User: How can a binder grip a surface where greasy helical side chains lie beside charged residues and the polar backbone of a strand? That is the problem posed by this two-component system response regulator from Bacteroidota.

The target sequence: MEILVIDDKQSLSELVAQFLGQSYQVTTKENGLEALTWLQKGNLPDLIITDLEMPEMDGFVFIEKVKGSGLFSDIPIIVLSCRESSADRIKCLKLGAQDYMVKPFNPEELLIRVDKLIMQ

The starting nanobody: QVQLQESGGGLVQPGGSLRLSCAASGFTFSSYSMYWVRQAPEKGLEWVSTILHDDGETYYKDSVKGRFTVSRDNAKNTLYLQMNSLKPEDAAQYYCAKLKYSGYGLRYTRDSEDYRGQGTQVTVSS

Predicted structure:
Amino acid sequence: MEILVIDDKQSLSELVAQFLGQSYQVTTKENGLEALTWLQKGNLPDLIITDLEMPEMDGFVFIEKVKGSGLFSDIPIIVLSCRESSADRIKCLKLGAQDYMVKPFNPEELLIRVDKLIMQ
Amino acid sequence: QVQLQESGGGLVQPGGSLRLSCAASGFTFSSYSMYWVRQAPEKGLEWVSTILHDDGETYYKDSVKGRFTVSRDNAKNTLYLQMNSLKPEDAAQYYCAKLKYSGYGLRYTRDSEDYRGQGTQVTVSS
Repeated sequence: MEILVIDDKQSLSELVAQFLGQSYQVTTKENGLEALTWLQKGNLPDLIITDLEMPEMDGFVFIEKVKGSGLFSDIPIIVLSCRESSADRIKCLKLGAQDYMVKPFNPEELLIRVDKLIMQ
Repeated sequence: QVQLQESGGGLVQPGGSLRLSCAASGFTFSSYSMYWVRQAPEKGLEWVSTILHDDGETYYKDSVKGRFTVSRDNAKNTLYLQMNSLKPEDAAQYYCAKLKYSGYGLRYTRDSEDYRGQGTQVTVSS
């Protein structure tokens, strides 16, 4: 079972990857463009965790491209973002994200949410 | 060579306090996030706390949040864990740790290597 983590804060990506790496294989990418390129090379994770505010390709655009793809649209997406507004949460859910968590977050809670989505 | 050396453990009564230290050498300390893990007898390693290298943001296991405080002094290459209101369930061997490698494009697994020290024992008893 493989997870793709996308966040432009390297230290945070490492925290998430180290924590989830206890149970999963985890690959990190620094923005939506690098993540999309990785997917297009034939890498299919079982779940994606993405930030919203990233250089090159932000998380909103990334979610839209993944969920609009016939090949990738079934991959569940959790948003992990500093954005707290209901509007941002609703926008991500309408784009097809399965869950939304606000930073700062509890890594133990993140694992529980990941487990629930992958086991579905 | 990366070296991590924990100290400051001991025997304390429930409700007591201890401050753990981790002396680091052999790497650029300020460039790595640092974390504490613990292991009770016949249990696996359990993550306790992390402090990020760039902005010093801290993360805690839920059962220690509000009681433990992780901090670092980059000038002294030292990581700390202030443990207050200690409970019997906190008794364990405590280790400081860092990832062997950092950066994007790495694949993280259970078998990914971390560096950690020899540990320091915390015992909580009446």

Advisor: It must cover the nonpolar surface while offering partners to polar groups that lose their water. Every structure and outcome here is a computed prediction, not an experimental measurement. Numbering runs sequentially along each chain, without an antibody scheme.

Initially, the binder's W47, T50, L52 and Y59 cover a patch formed by target L12, L15, F19, F105 and P107. Salt bridges flank it, and CDR3 reaches across a helix to the target strand around V26. Each mutant is built on and compared with the best design so far, the current lead.

User: What does Y104K do in CDR3?

Advisor: Y104K is predicted to weaken binding. The tyrosine hydrogen-bonds to the backbone of target D7, D8 and Q10 and rests against Q10, T28, K29 and E30. Lysine finds no lasting partner, probably because a slender chain cannot fill the ring's place. A new hydrogen bond from binder Y35 to target Q18 does not compensate.

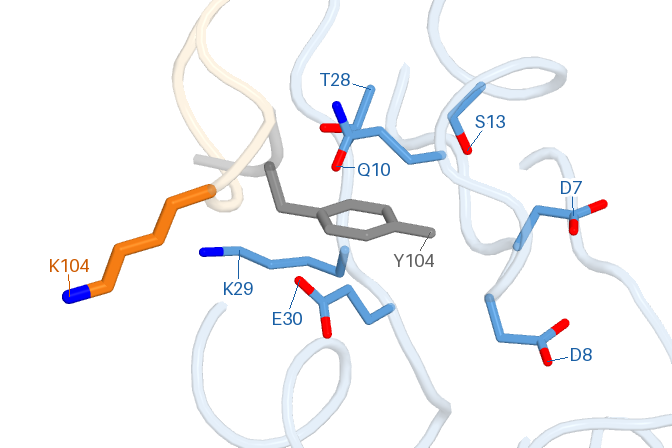
Y104K near target D7, D8, Q10 and E30, with the old side chain gray, the new one orange and target residues blue. Dashes in these pictures mark polar contacts in a single prediction; the text counts only contacts that most of the models share.

User: What about E57M/R107E, spanning CDR2 and CDR3?

Advisor: The modelled interface deteriorates sharply. In the current lead, binder E57 forms a salt bridge with target K9, and binder R107 with target E2. The mutant cannot be placed reliably on the target. Removing one charge and reversing the other is a plausible cause, but their shares cannot be separated.

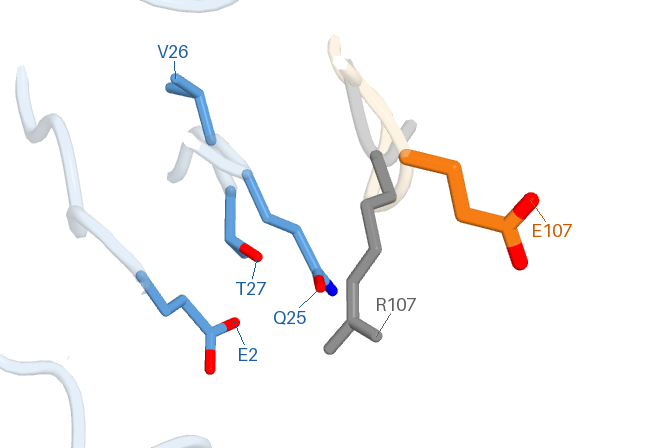
R107E beside target E2, Q25, V26 and T27.

User: And R107D/T109N, both in CDR3?

Advisor: This pair is predicted to be severely damaging. Aspartate puts a negative charge where arginine pairs with target E2, while asparagine replaces a threonine that only grazes target G21, Y24 and Q25. Repulsion may contribute, but the mutant's position is too uncertain to assign new contacts.

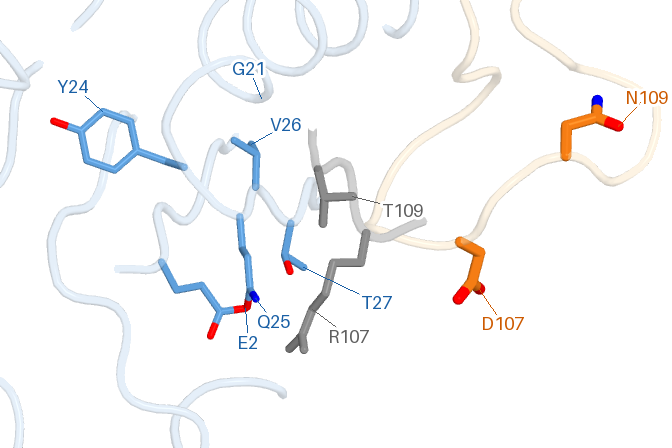
R107D/T109N laid onto the earlier design's pose, near target E2, G21, Y24 and Q25.

User: How does D54Y/T109Q fare?

Advisor: It underperforms in silico by a wide margin. In CDR2, D54 hydrogen-bonds to target S11, an arrangement a bulky ring may not reproduce. The lightly engaged binder T109 changes too, and no dependable binding arrangement emerges, so the cause stays open.

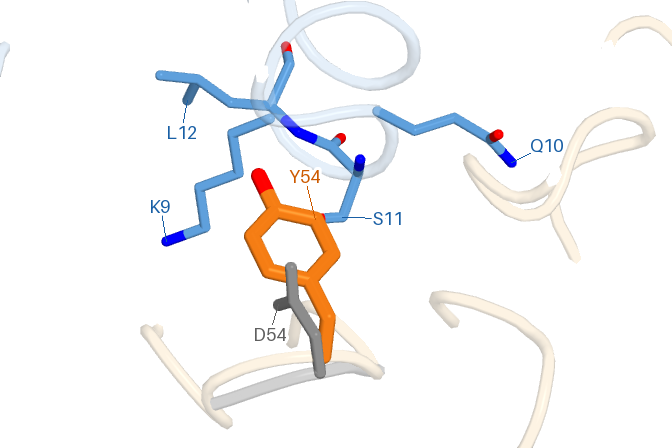
D54Y laid onto the earlier design's pose, beside target K9, Q10, S11 and L12.

User: What happens with E113F in CDR3?

Advisor: E113F is predicted to strengthen binding and is carried forward. The glutamate has no stable partner on the target, whereas phenylalanine lies against Q18 on the target helix, probably burying more surface. Binder G105 also gains a backbone hydrogen bond to target T28.

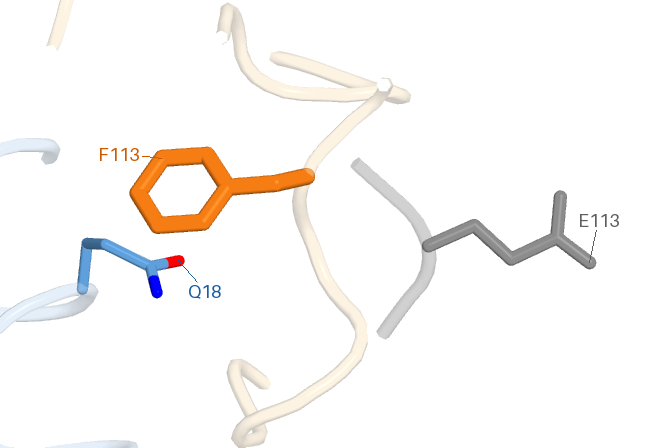
E113F beside target Q18, with the old binder laid onto the new pose.

User: What follows from G105Y/Y108Q in the same loop?

Advisor: The modelled interface deteriorates. Binder G105 hydrogen-bonds through its backbone to target T28, but tyrosine merely brushes T28 and K29. Binder Y108 lies against target A17 and pairs backbone to backbone with V26; glutamine instead meets target G21. Elsewhere, binder D54 gains contact with target K9, and binder K61 loses its packing against target E108. The loop seems to loosen from the strand, though either substitution could be responsible.

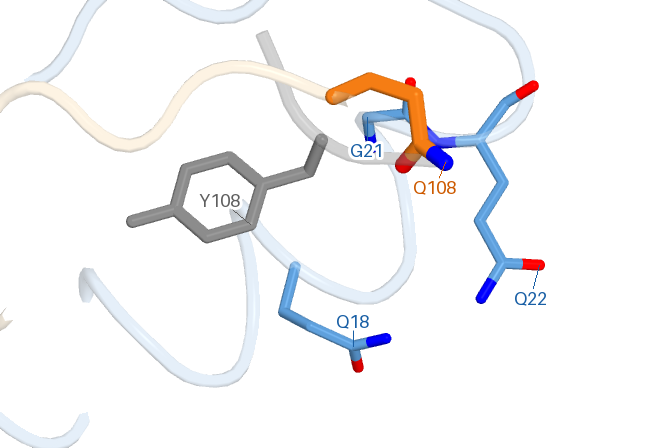
Y108Q near target Q18, G21 and Q22, with the old binder laid onto the new pose.

User: How about Y104R/Y108V?

Advisor: The pair is predicted to be tolerated, with no clear gain, so the current lead stays. Binder R104 retains the hydrogen bond to target D8's backbone and the contact with Q10, and forms a salt bridge with E30. Its flat guanidinium may imitate the ring better than lysine does. Binder V108 preserves the contacts with target A17 and V26. Backbone pairing with target T28 shifts from binder G105 to L106, and binder R110 adds a hydrogen bond to target Q22's backbone.

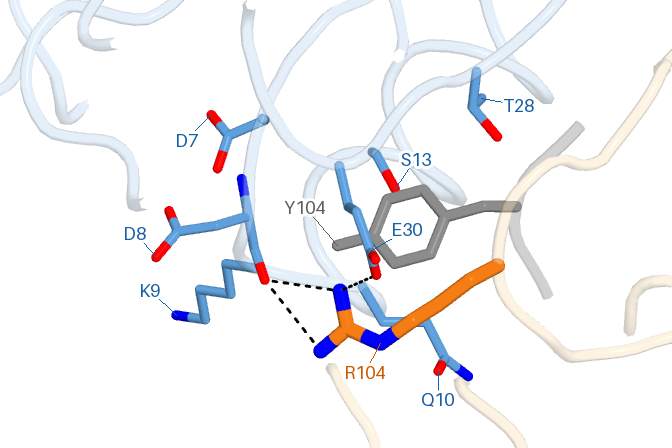
Y104R among target D8, Q10, T28 and E30.

User: What does R107E do alone?

Advisor: It is predicted to weaken binding. In the current lead, the arginine forms a salt bridge with target E2 and a hydrogen bond with Q25. Glutamate keeps neither, as might be expected of an acid facing another acid.

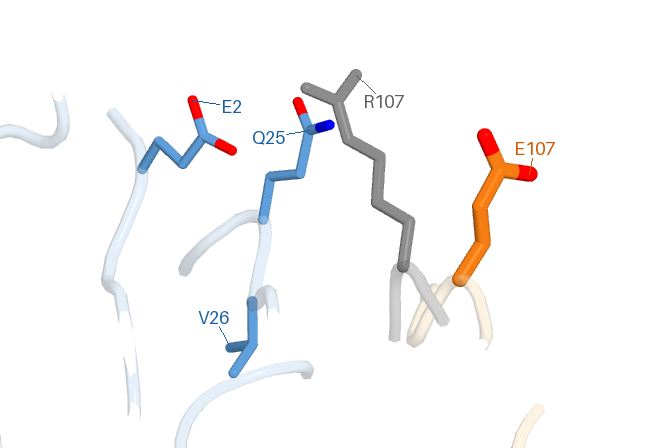
R107E near target E2, Q25 and V26.

User: And G103Q, also in CDR3?

Advisor: This mutant underperforms in silico. The backbone hydrogen bond to target E14 survives, and binder S102 gains one to target Q10, so the contacts do not explain the loss. The loop may prefer glycine's conformational freedom.

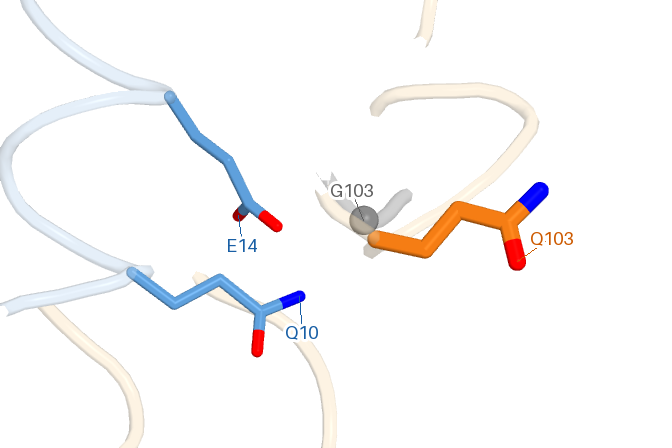
G103Q beside target Q10 and E14.

User: What comes of Y108L/R110N?

Advisor: These substitutions are predicted to be damaging. Leucine still meets target A17 but loses the backbone pairing with V26. Binder R110 pairs with the backbone of target G21, whereas asparagine only skims G21 and Q22. Binder K61 also loses its packing against target E108. These CDR3 side chains may help position the backbone for hydrogen bonding.

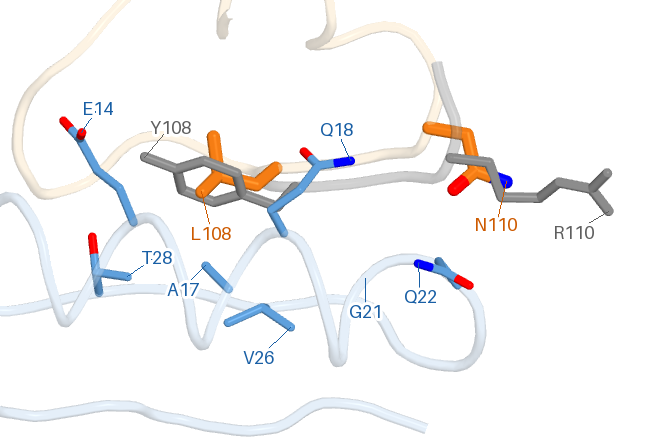
Y108L/R110N near target A17, G21, Q22 and V26.

User: How does R107D behave by itself?

Advisor: The modelled interface deteriorates. Aspartate gives up arginine's links to target E2 and Q25 and establishes nothing lasting in return. Both acids fare poorly here, suggesting that charge matters, although both also lack arginine's reach.

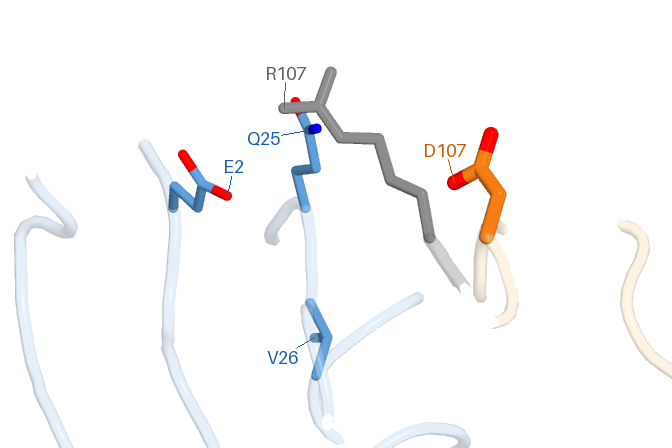
R107D beside target E2, Q25 and V26.

User: What about L106I in CDR3?

Advisor: L106I outperforms the current lead in silico and is kept. Leucine and isoleucine alike make only glancing contact with target V26, T27 and T28, so the contacts offer no explanation. A beta-branched side chain might favor an extended backbone beside the strand.

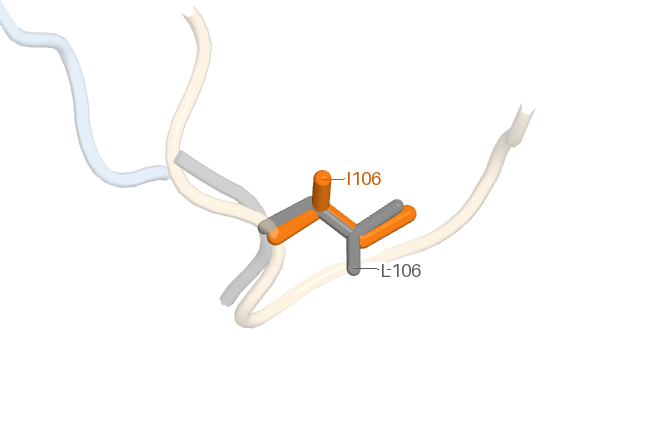
L106I, with no target residue close enough to be drawn.

User: And S102T/I106R?

Advisor: The modelled interface improves, and this mutant becomes the current lead. In CDR3, S102 only brushes target Q10 and E14, while threonine settles against E14, perhaps through its extra methyl group. Arginine stays as loosely associated with target V26, T27 and T28 as isoleucine. The visible gain is at binder position 102, but neither substitution can take the credit alone.

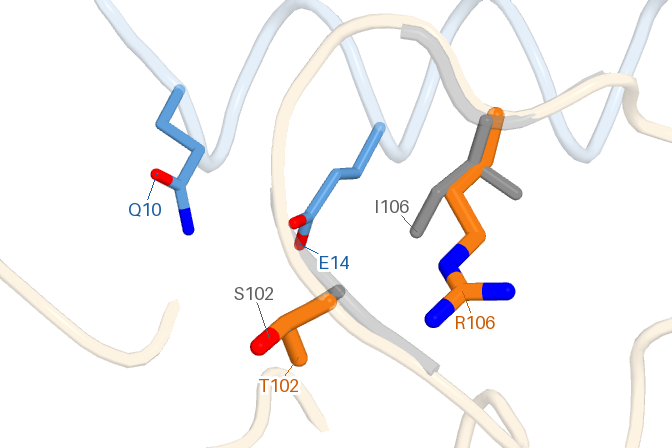
S102T/I106R with target Q10 and E14.

User: What does H53Y do in CDR2?

Advisor: Predicted binding is essentially unchanged, and histidine stays. Either ring rests against target S11, so the larger one appears to add little, although framework residue W47 picks up contact with target E108.

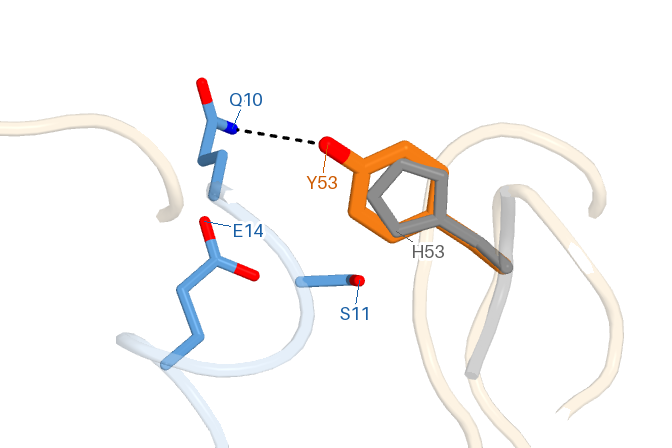
H53Y near target Q10, S11 and E14.

User: How does D55N/R107H turn out?

Advisor: It is predicted to weaken binding. Neutralizing D55 in CDR2 removes its salt bridge with target K9. Binder R107, which in this lead lies against target Q25 without the E2 bridge, becomes a histidine that scarcely reaches target V26. Either loss could matter.

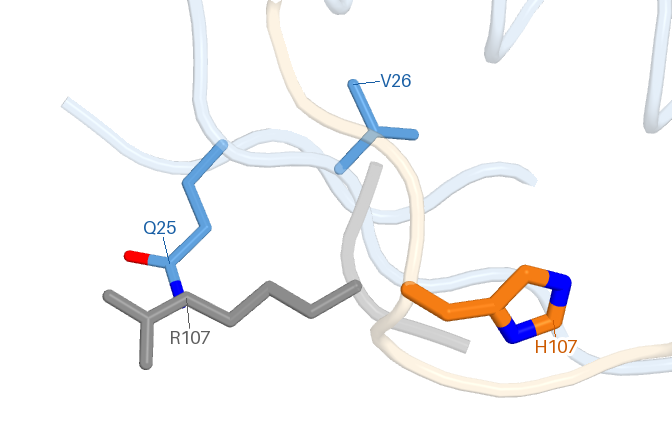
R107H beside target Q25 and V26.

User: What happens with E57R?

Advisor: E57R is predicted to be damaging. The salt bridge with target K9 gives way to a positive charge near that lysine, making repulsion the likely cause. New contacts from binder W47 to target E108 and from binder Y104 to target K9's backbone do not offset it.

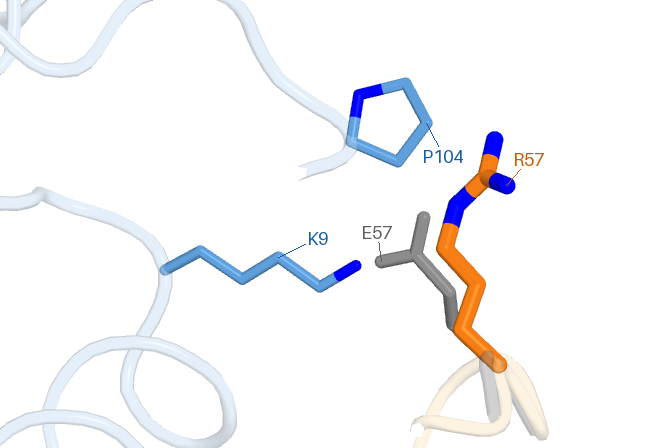
E57R near target K9 and P104.

User: And R106Q/Y108H?

Advisor: This mutant underperforms in silico. Glutamine, like arginine, only grazes the target strand, and histidine preserves tyrosine's contacts with target A17 and V26. Binder K61 loses its packing against target E108, but the contacts at the substituted positions leave the result unexplained.

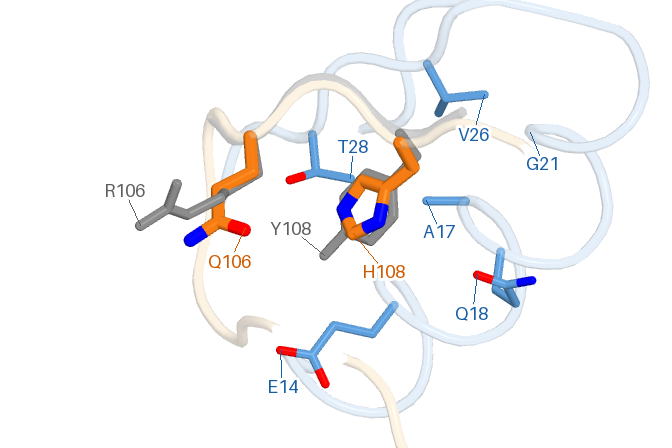
R106Q/Y108H with target A17, G21, V26 and T28.

User: Which design comes out best overall?

Advisor: It carries S102T/L106R/E113F, with position 106 reached by way of isoleucine. It far outperforms the starting nanobody in silico, and its interface is predicted with confidence.

Its sequence: QVQLQESGGGLVQPGGSLRLSCAASGFTFSSYSMYWVRQAPEKGLEWVSTILHDDGETYYKDSVKGRFTVSRDNAKNTLYLQMNSLKPEDAAQYYCAKLKYTGYGRRYTRDSFDYRGQGTQVTVSS

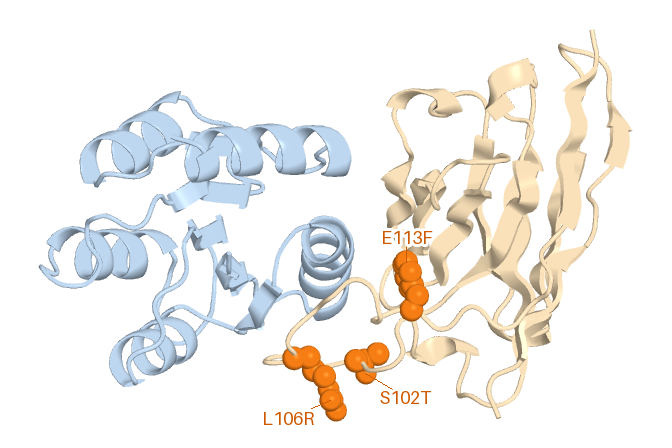
The whole final complex, target pale blue and binder pale orange, with side chains that differ from the start as orange spheres.

User: What does this target want from a binder?

Advisor: The modelled interface rests on aromatic and other largely nonpolar groups, binder W47, T50, L52 and Y59, covering the patch around target L15, though no mutant probes them. Beside that patch, the predictions favor acids at binder 55 and 57 facing target K9, with clearer evidence for 57. Binder D54 supplies a hydrogen bond to target S11, and binder K61 a salt bridge to target E108.

In CDR3, they favor phenylalanine at 113 against target Q18, threonine at 102 together with arginine at 106, and arginine at 107. Position 104 suits a broad, flat hydrogen-bond donor: tyrosine, or arginine when accompanied by V108. The loop's backbone is best kept paired with target G21, V26 and T28, as it is through binder R110, Y108 and G105.

The predictions argue against acids at binder 107, arginine at 57, lysine at 104, glutamine in place of G103, and substitutions that cost CDR3 its backbone hydrogen bonds along the target strand.